A nanobody against a cupin domain-containing protein from Flavobacteriaceae

The surface covered by the nanobody was built from several of the target's strands and the loops beside them, and it mixed greasy methionine and leucine side chains with polar groups, including a histidine and an arginine. All structures and binding effects described here were computed, so they are plausible forecasts rather than measurements.

Target sequence: MKTIQDNYTNSKDLKWKPSKLVGFSSKQLSLLNNCSFKLIKIEPHAMYPTHSHPNKTETLLIISGTLAITIGDIRYQGITHDFFVFPSGSRHSIMNLTNKECLVYVTSIKNEN

Starting nanobody: QVQLVESGGGLVQAGDSLRLSCAASGLTSSKSTLGWFRQAPGREREFVASIKAKDGKTYGTDSVKGRFAISRDNAKNTMYLQMNSLKPEDTAVYYCAAYTEDDPPGYSVYWGQGTQVTVSS

Backbone model:
């Protein structure tokens, strides 16, 4: 695991890195021990199908835009500044139902083995 | 109850055209969006194009802009995807989708069964 000791990151100096999911790209802001901190850009109508993370908990803060988020059986329409927790093992999905980009801040915390 | 039925898929050569149809029933929200997604083998389902029911505004993913056009025939309650200049990379199962805003809180997304499009080189 990389430990980053930088106290400052200007995200404009980072490049968007495409993910294997079409329409999702990220900027790694920091990686501290077992925690990662990313900006994620979600293109219009992009979909991350239902999935789970057995070994980490994720959080998601909506910075701008609107997201359709499902956690378990509960459906949410998230708006700017809404905050979501995806506990380890929870099934969830994310979809941008709009014609505008959505920007989110995502942290993840790996379970200790 | 919302039902979506796709048709028009098939096997074609690179450079050919196809038109997909999606017959929609039970869709009652004026804020609904109809769209096409596709799923190639070993990949996740991805967005292709959408059209809003209210104003007919369309949006399409960059990889198909200029080649694919989405439209709707309100009288037949049918959505179309005109696919021109097809490439082998367009090979996928194409799904019709509808998303509607529900009374608070939330949304609903409905899917068709899919239609196969295969483009040989």
């Amino acid at each position: 695991m990389k430990t980053i000791q930088d106290n400052y990151t200007n995200s404009k100096d980072l490049k968007w890195k495409p993910s294997k999911l079409v329409g999702f790209s990220s900027k790694q802001l920091s990686l501290l021990n077992n925690c990662s901190f990313k900006l994620i850009k979600i293109e219009p109508h992009a979909m991350y199908p239902t999935h789970s993370h057995p070994n980490k908990t994720e959080t998601l803060l909506i910075i701008s835009g609107t997201l359709a988020i499902t956690i378990g059986d509960i459906r949410y329409q998230g708006i700017t500044h809404d905050f979501f927790v995806f506990p380890s093992g929870s099934r969830h999905s994310i979809m941008n139902l709009t014609n505008k980009e959505c920007l989110v801040y995502v942290t993840s915390i790996k379970n200790e083995n | 109850q919302v039902q979506l039925v796709e048709s028009g898929g098939g096997l074609v050569q690179a450079g050919d055209s196809l038109r997909l149809s999606c017959a929609a029933s039970g869709l009652t929200s004026s804020k609904s969006t109809l769209g096409w997604f596709r799923q190639a083998p070993g990949r996740e389902r991805e967005f292709v194009a959408s059209i809003k029911a209210k104003d007919g505004k369309t949006y399409g993913t960059d990889s198909v802009k200029g080649r694919f056009a989405i439209s709707r025939d309100n009288a037949k309650n049918t959505m179309y995807l005109q696919m021109n200049s097809l490439k082998p990379e367009d090979t996928a199962v194409y799904y019709c989708a509808a998303y509607t805003e529900d009374d608070p809180p939330g949304y609903s997304v409905y899917w068709g069964q899919g239609t196969q499009v295969t483009v040989s080189s």

Numbering runs sequentially along each chain and follows no antibody scheme. In the starting model, the nanobody's framework residues Phe37, Arg45 and Trp111 lay against target Met47, while Glu44 and Glu46 met the loop bearing target Leu21 and Val22. Target His45 was surrounded by framework Phe47, by Ser50 and Tyr59 of the binding loop CDR2, and by Tyr99 of CDR3. Further along CDR3, Tyr107 and Ser108 reached the strands carrying target Thr70 and Arg75. Each design was made from, and compared with, the best so far, called the baseline. Mutations always refer to the nanobody.

Tyr99Trp + Ser108Glu came out far behind in the prediction. Tyr99 had hydrogen-bonded to target His45 and rested against Met95 and Leu97, while Ser108 had hydrogen-bonded to target Arg75. Glutamate might seem a natural partner for arginine, but the model found no reliable placement for this nanobody. With both hydrogen-bonding side chains replaced together, neither mutation could be blamed alone.

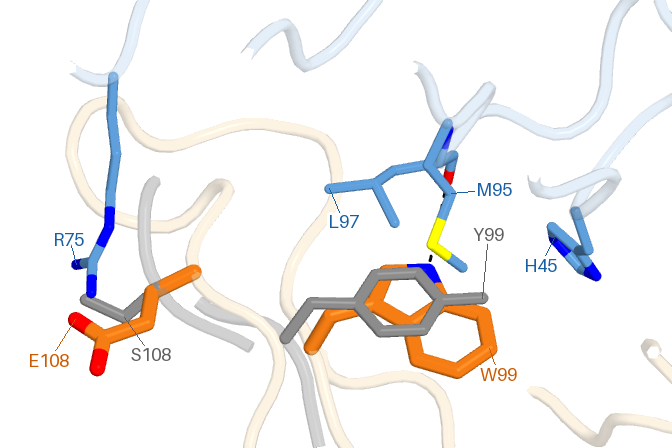
Tyr99Trp + Ser108Glu beside target His45, Arg75, Met95 and Leu97, with old side chains gray, new ones orange and target residues blue. These views use one predicted model apiece and draw its polar contacts as dashes; only those that persist from model to model count as bonds in the text.

With Ser50His + Tyr107Lys, predicted binding was greatly reduced. Ser50 had offered a small hydroxyl to target His45, and Tyr107 had covered target Ala68, Arg75, Tyr76 and Leu97 while hydrogen-bonding to Thr70. The new binding geometry was uncertain. A histidine may have been too bulky at position 50, and lysine would have traded a flat ring for a positive charge near the target's arginine.

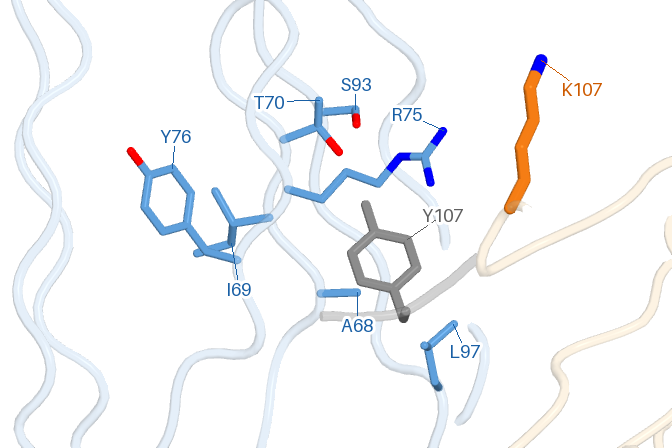
Tyr107Lys laid onto the baseline pose, near target Ala68, Thr70, Arg75, Tyr76 and Leu97.

Gly106Glu + Val109Phe, both in CDR3, was predicted to diminish binding. Position 106 only grazed target Gln77 before and after. Phe109 settled against target Met47, Met95 and Leu97, where valine had made little contact, but nanobody Phe37 and Tyr99 lost Met95, and Tyr59 lost target Asn99. The larger ring may have displaced existing packing, so filling more space did not necessarily help.

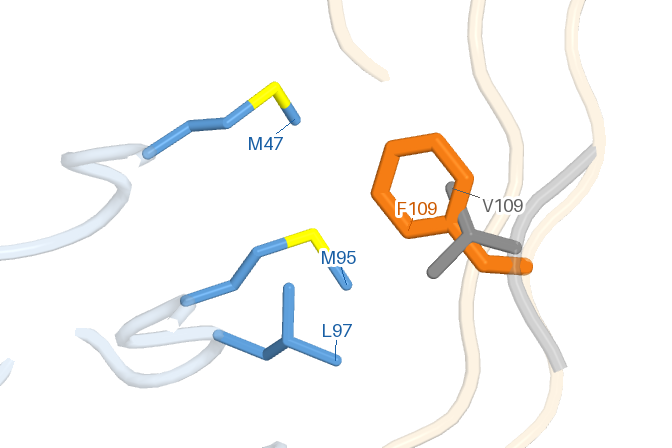
Val109Phe with target Met47, Met95 and Leu97.

The design carrying Lys57Tyr + Glu101Asn fell well behind in the prediction. Tyr57 in CDR2 now leaned on target Asn99, and Asn101 in CDR3 on target Gln77, both previously glancing contacts. Nanobody Tyr107 and Val109 also gained packing, but Phe37 and Tyr99 left target Met95, and Arg45 left Met47. Weaker coverage of the methionines may have mattered, although these exchanges did not clearly explain so large a drop.

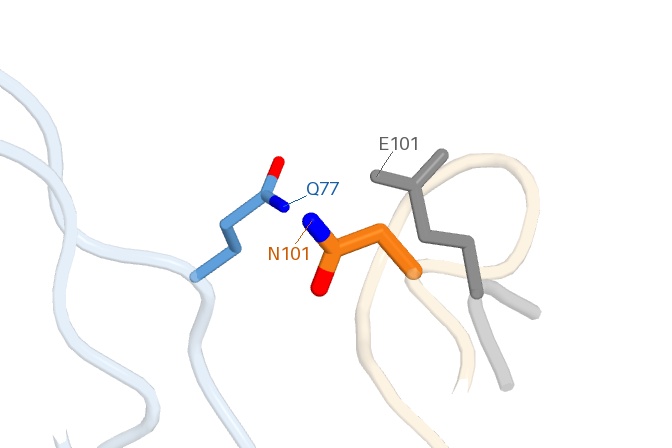
Glu101Asn with target Gln77.

For Lys57Asn + Tyr107Trp, predicted binding was improved, and this design became the baseline. Trp107 gave up the tyrosine's hydrogen bond to target Thr70 but spread over Ile69 and Gln77 in addition to Ala68, Arg75, Tyr76 and Leu97. It hydrogen-bonded to the backbone of target Tyr76 and, through its own backbone, to Arg75, which nanobody Pro104 and Pro105 also engaged. Tryptophan's broad ring and NH donor seemed well suited to these strands. Asn57 made no lasting contact, so Trp107 was the likelier contributor, though it was not tested alone.

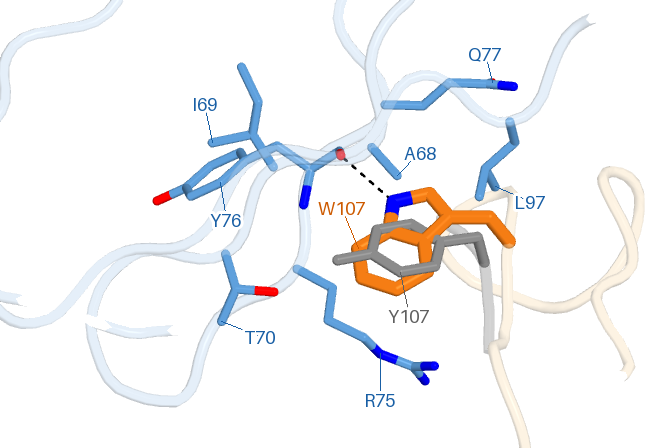
Tyr107Trp among target Ala68, Ile69, Thr70, Arg75, Tyr76, Gln77 and Leu97.

Asp103Val + Pro104Thr was predicted to boost binding, and both CDR3 mutations were carried into a new baseline. Asp103 had had no steady partner, whereas Val103 nestled against target Thr66, Leu67, Ala68 and Gln77, with a hydrogen bond from its backbone to Gln77. Neighbouring Asp102 now hydrogen-bonded to target Thr66 and touched Thr98. Thr104 merely brushed Gln77, and the proline's backbone bond to target Arg75 was gone. Valine plausibly suited this uncharged patch better than aspartate, while removing proline may have let the loop rearrange.

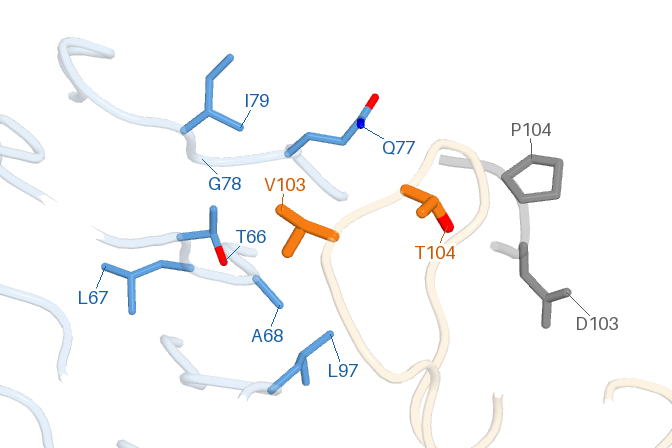
Asp103Val + Pro104Thr, with the old binder laid onto the new pose, near target Thr66, Leu67, Ala68 and Gln77.

Glu101Phe + Asp102Gln came out behind this baseline in the prediction. Glu101 had hardly reached the target, but Phe101 lay across target Thr66, Leu67, Ala68, Gln77 and Leu97. Val103 lost its hold on Thr66, Leu67 and Ala68, and Gln102 kept neither the aspartate's hydrogen bond to Thr66 nor its contact with Thr98. The two hydrophobic side chains apparently competed for one patch.

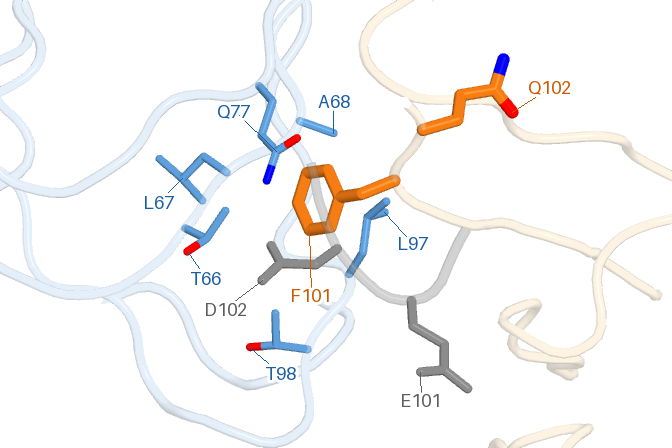
Glu101Phe + Asp102Gln, with the old binder laid onto the new pose, near target Thr66, Leu67, Ala68, Gln77, Leu97 and Thr98.

Ser50Asp + Thr104Ser sharply reduced predicted binding. No trustworthy pose emerged. Thr104 had been peripheral, whereas Ser50 had sat against target His45 and hydrogen-bonded to it, which made position 50 the stronger suspect. Aspartate can pair with histidine, but both it and the earlier histidine substitution were larger than serine, suggesting that space here was limited.

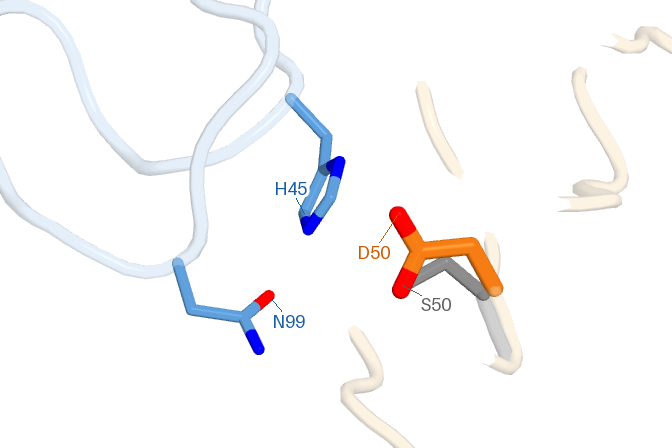
Ser50Asp laid onto the baseline pose, beside target His45 and Asn99.

Thr100Lys + Asp102Ile was predicted to diminish binding substantially. Position 100 in CDR3 stayed at the fringe of target Leu97. Ile102 had no stable contact, and its hydrocarbon side chain could not reproduce the aspartate's hydrogen bond to target Thr66. Trp107 picked up packing on target Ile69, but that apparently did not compensate for releasing this part of the loop.

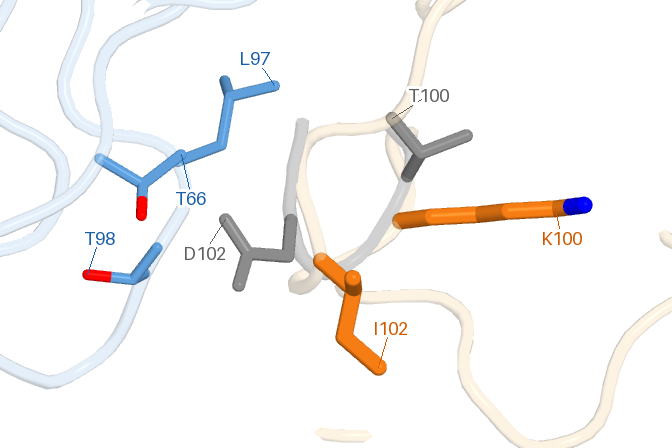
Thr100Lys + Asp102Ile near target Thr66, Leu97 and Thr98.

Tyr99Trp + Asp102Ile ended far behind in the prediction. Trp99 still touched target His45 and Leu97 and formed a hydrogen bond to the Leu97 backbone, but it lost the tyrosine's bond to His45 and its contact with Met95. Here Ile102 did reach the target, taking over Thr66, Leu67 and Ala68 from Val103. Thus isoleucine accompanied a large predicted loss whether or not it found a surface to cover.

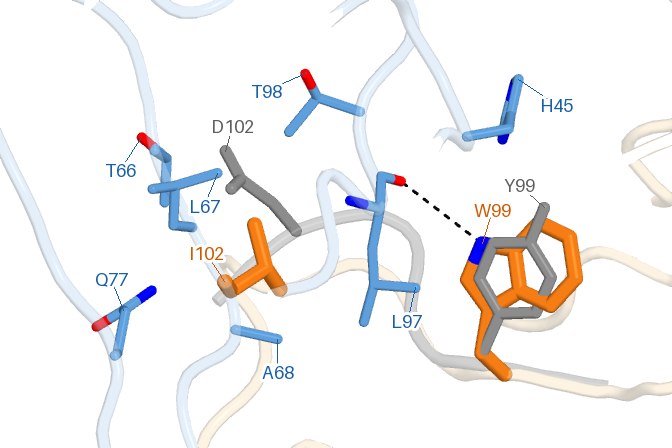
Tyr99Trp + Asp102Ile with target His45, Thr66, Leu67, Ala68, Gln77, Leu97 and Thr98.

After Tyr59Asn + Tyr99Arg, predicted binding was strongly reduced. Tyr59 had covered target Pro44, His45 and Asn99, so this design removed both tyrosines flanking His45. The complex could not be modelled with confidence. A short amide and a flexible, charged chain were probably poor substitutes for those rings.

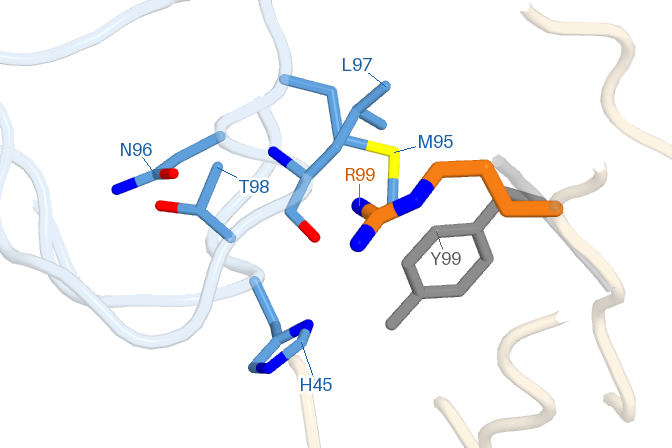
Tyr99Arg laid onto the baseline pose, near target His45, Met95 and Leu97.

Lys52Ala + Trp107Leu was predicted to diminish binding by a wide margin. Lys52 in CDR2 had only skimmed target Asn99, while Trp107 had packed and hydrogen-bonded along target Arg75 and Tyr76. The new pose was unresolved. Leucine is hydrophobic but lacks a flat face and a side-chain donor, so, taken with the lysine design, the result suggested a preference for a polar aromatic ring.

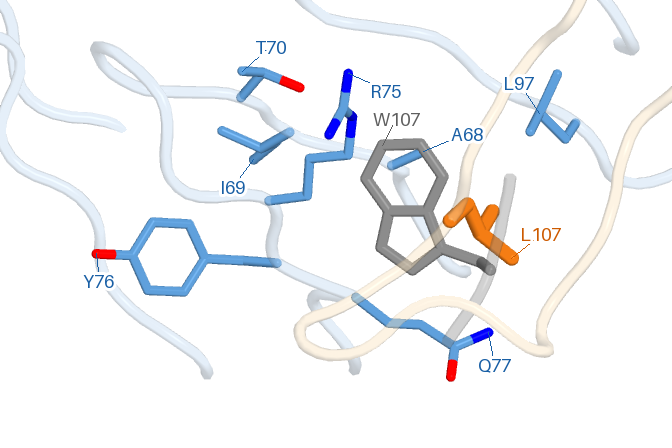
Trp107Leu among target Ala68, Thr70, Arg75, Tyr76 and Leu97.

Tyr99Ser + Thr104Lys came out well behind in the prediction. The model did not settle on a binding arrangement. Serine kept a hydroxyl but probably could not reach target His45 from position 99 or cover Met95 and Leu97. Lysine, replacing a threonine at the edge of target Gln77, may have added its own cost.

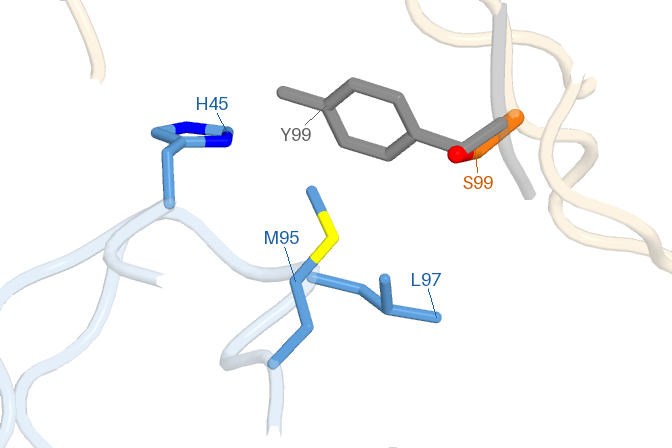
Tyr99Ser laid onto the baseline pose, with target His45, Met95 and Leu97.

Predicted binding for Tyr99Asn + Asp102Val was much reduced. There was no dependable pose to inspect. Asparagine lacked the ring that had lain between target His45, Met95 and Leu97, and valine lacked a polar group for target Thr66, so either change could have loosened CDR3.

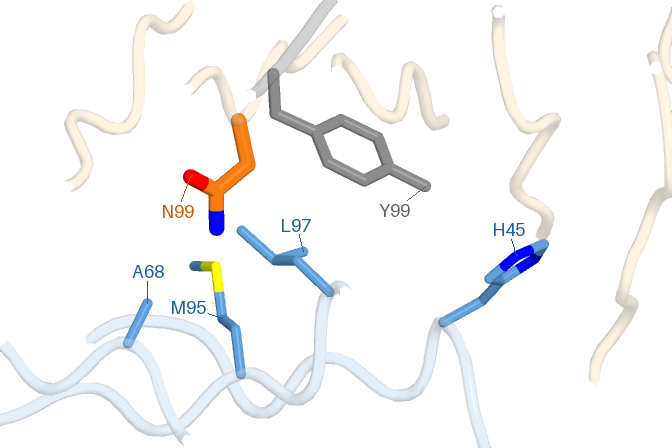
Tyr99Asn near target His45, Ala68, Met95 and Leu97.

Tyr99Trp + Thr100Asp was predicted to diminish binding markedly. Trp99 again bonded to the backbone of target Leu97 in place of His45 and left Met95. Asp100, like threonine, scarcely met Leu97. Nanobody Glu101 gained a hydrogen bond to target Asn99, but Asp102 lost target Thr66 and Thr98, and Val103 lost Leu67. The disturbance thus seemed to spread along the loop.

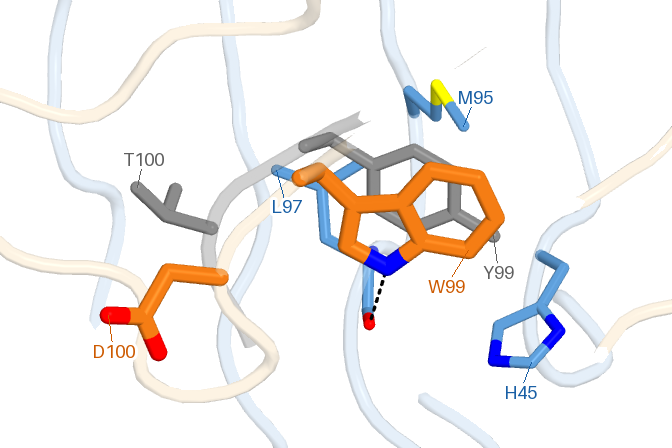
Tyr99Trp + Thr100Asp with target His45, Met95 and Leu97.

Tyr99Arg + Asp102Asn landed far behind in the prediction. Its placement on the target was uncertain. Asparagine preserved the size and hydrogen-bonding ability of the aspartate beside target Thr66, so suspicion fell more on arginine, which brought a charge toward the greasy target Met95 and Leu97. The loss of the aspartate's charge could not be excluded as a cause.

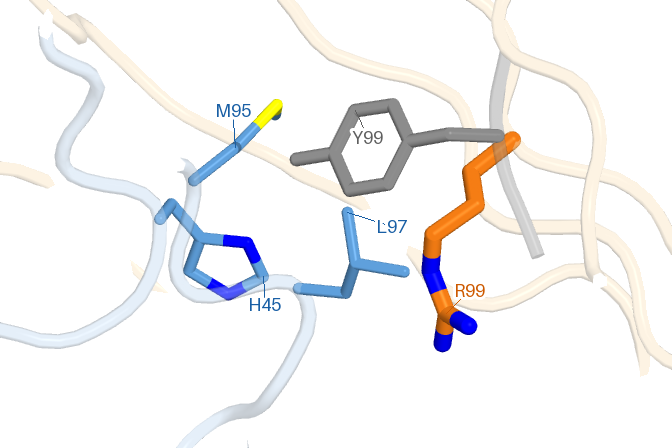
Tyr99Arg laid onto the baseline pose, beside target His45, Met95 and Leu97.

The best design overall carried Lys57Asn + Asp103Val + Pro104Thr + Tyr107Trp. Its predicted binding was greatly improved over the start, and its interface was modelled with confidence.

Final nanobody: QVQLVESGGGLVQAGDSLRLSCAASGLTSSKSTLGWFRQAPGREREFVASIKAKDGNTYGTDSVKGRFAISRDNAKNTMYLQMNSLKPEDTAVYYCAAYTEDVTPGWSVYWGQGTQVTVSS

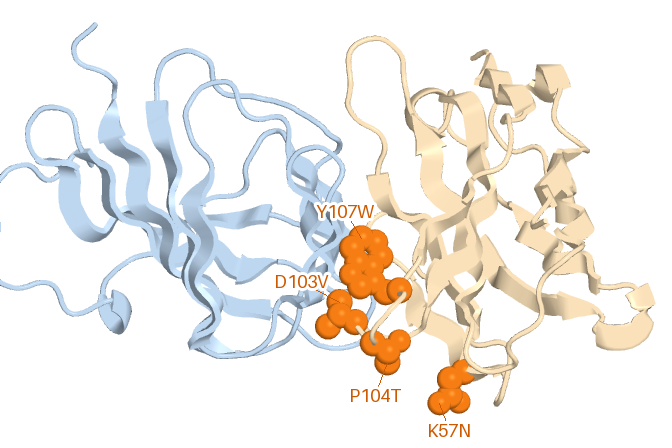
The whole final complex, with the target pale blue, the nanobody pale orange and side chains that differ from the start as orange spheres.

Because mutations came in pairs, the preferences at single positions remained inferences. Around target His45, the predictions favored a small hydroxyl at nanobody position 50 and tyrosines at 59 and 99. The evidence was strongest for Tyr99, which combined a hydrogen bond with packing on target Met95 and Leu97; every design replacing it fell far behind. Framework Phe37 and Trp111, never mutated, covered target Met47. On the neighbouring strands, the predictions favored tryptophan at 107 against target Arg75 and Tyr76, a compact hydrophobic residue at 103 against target Leu67 and Ala68, and aspartate at 102 for target Thr66. They disfavored larger side chains at 50, nonaromatic ones at 107, and bulky hydrophobic additions at 101, 102 or 109 that took over surface their neighbours already covered.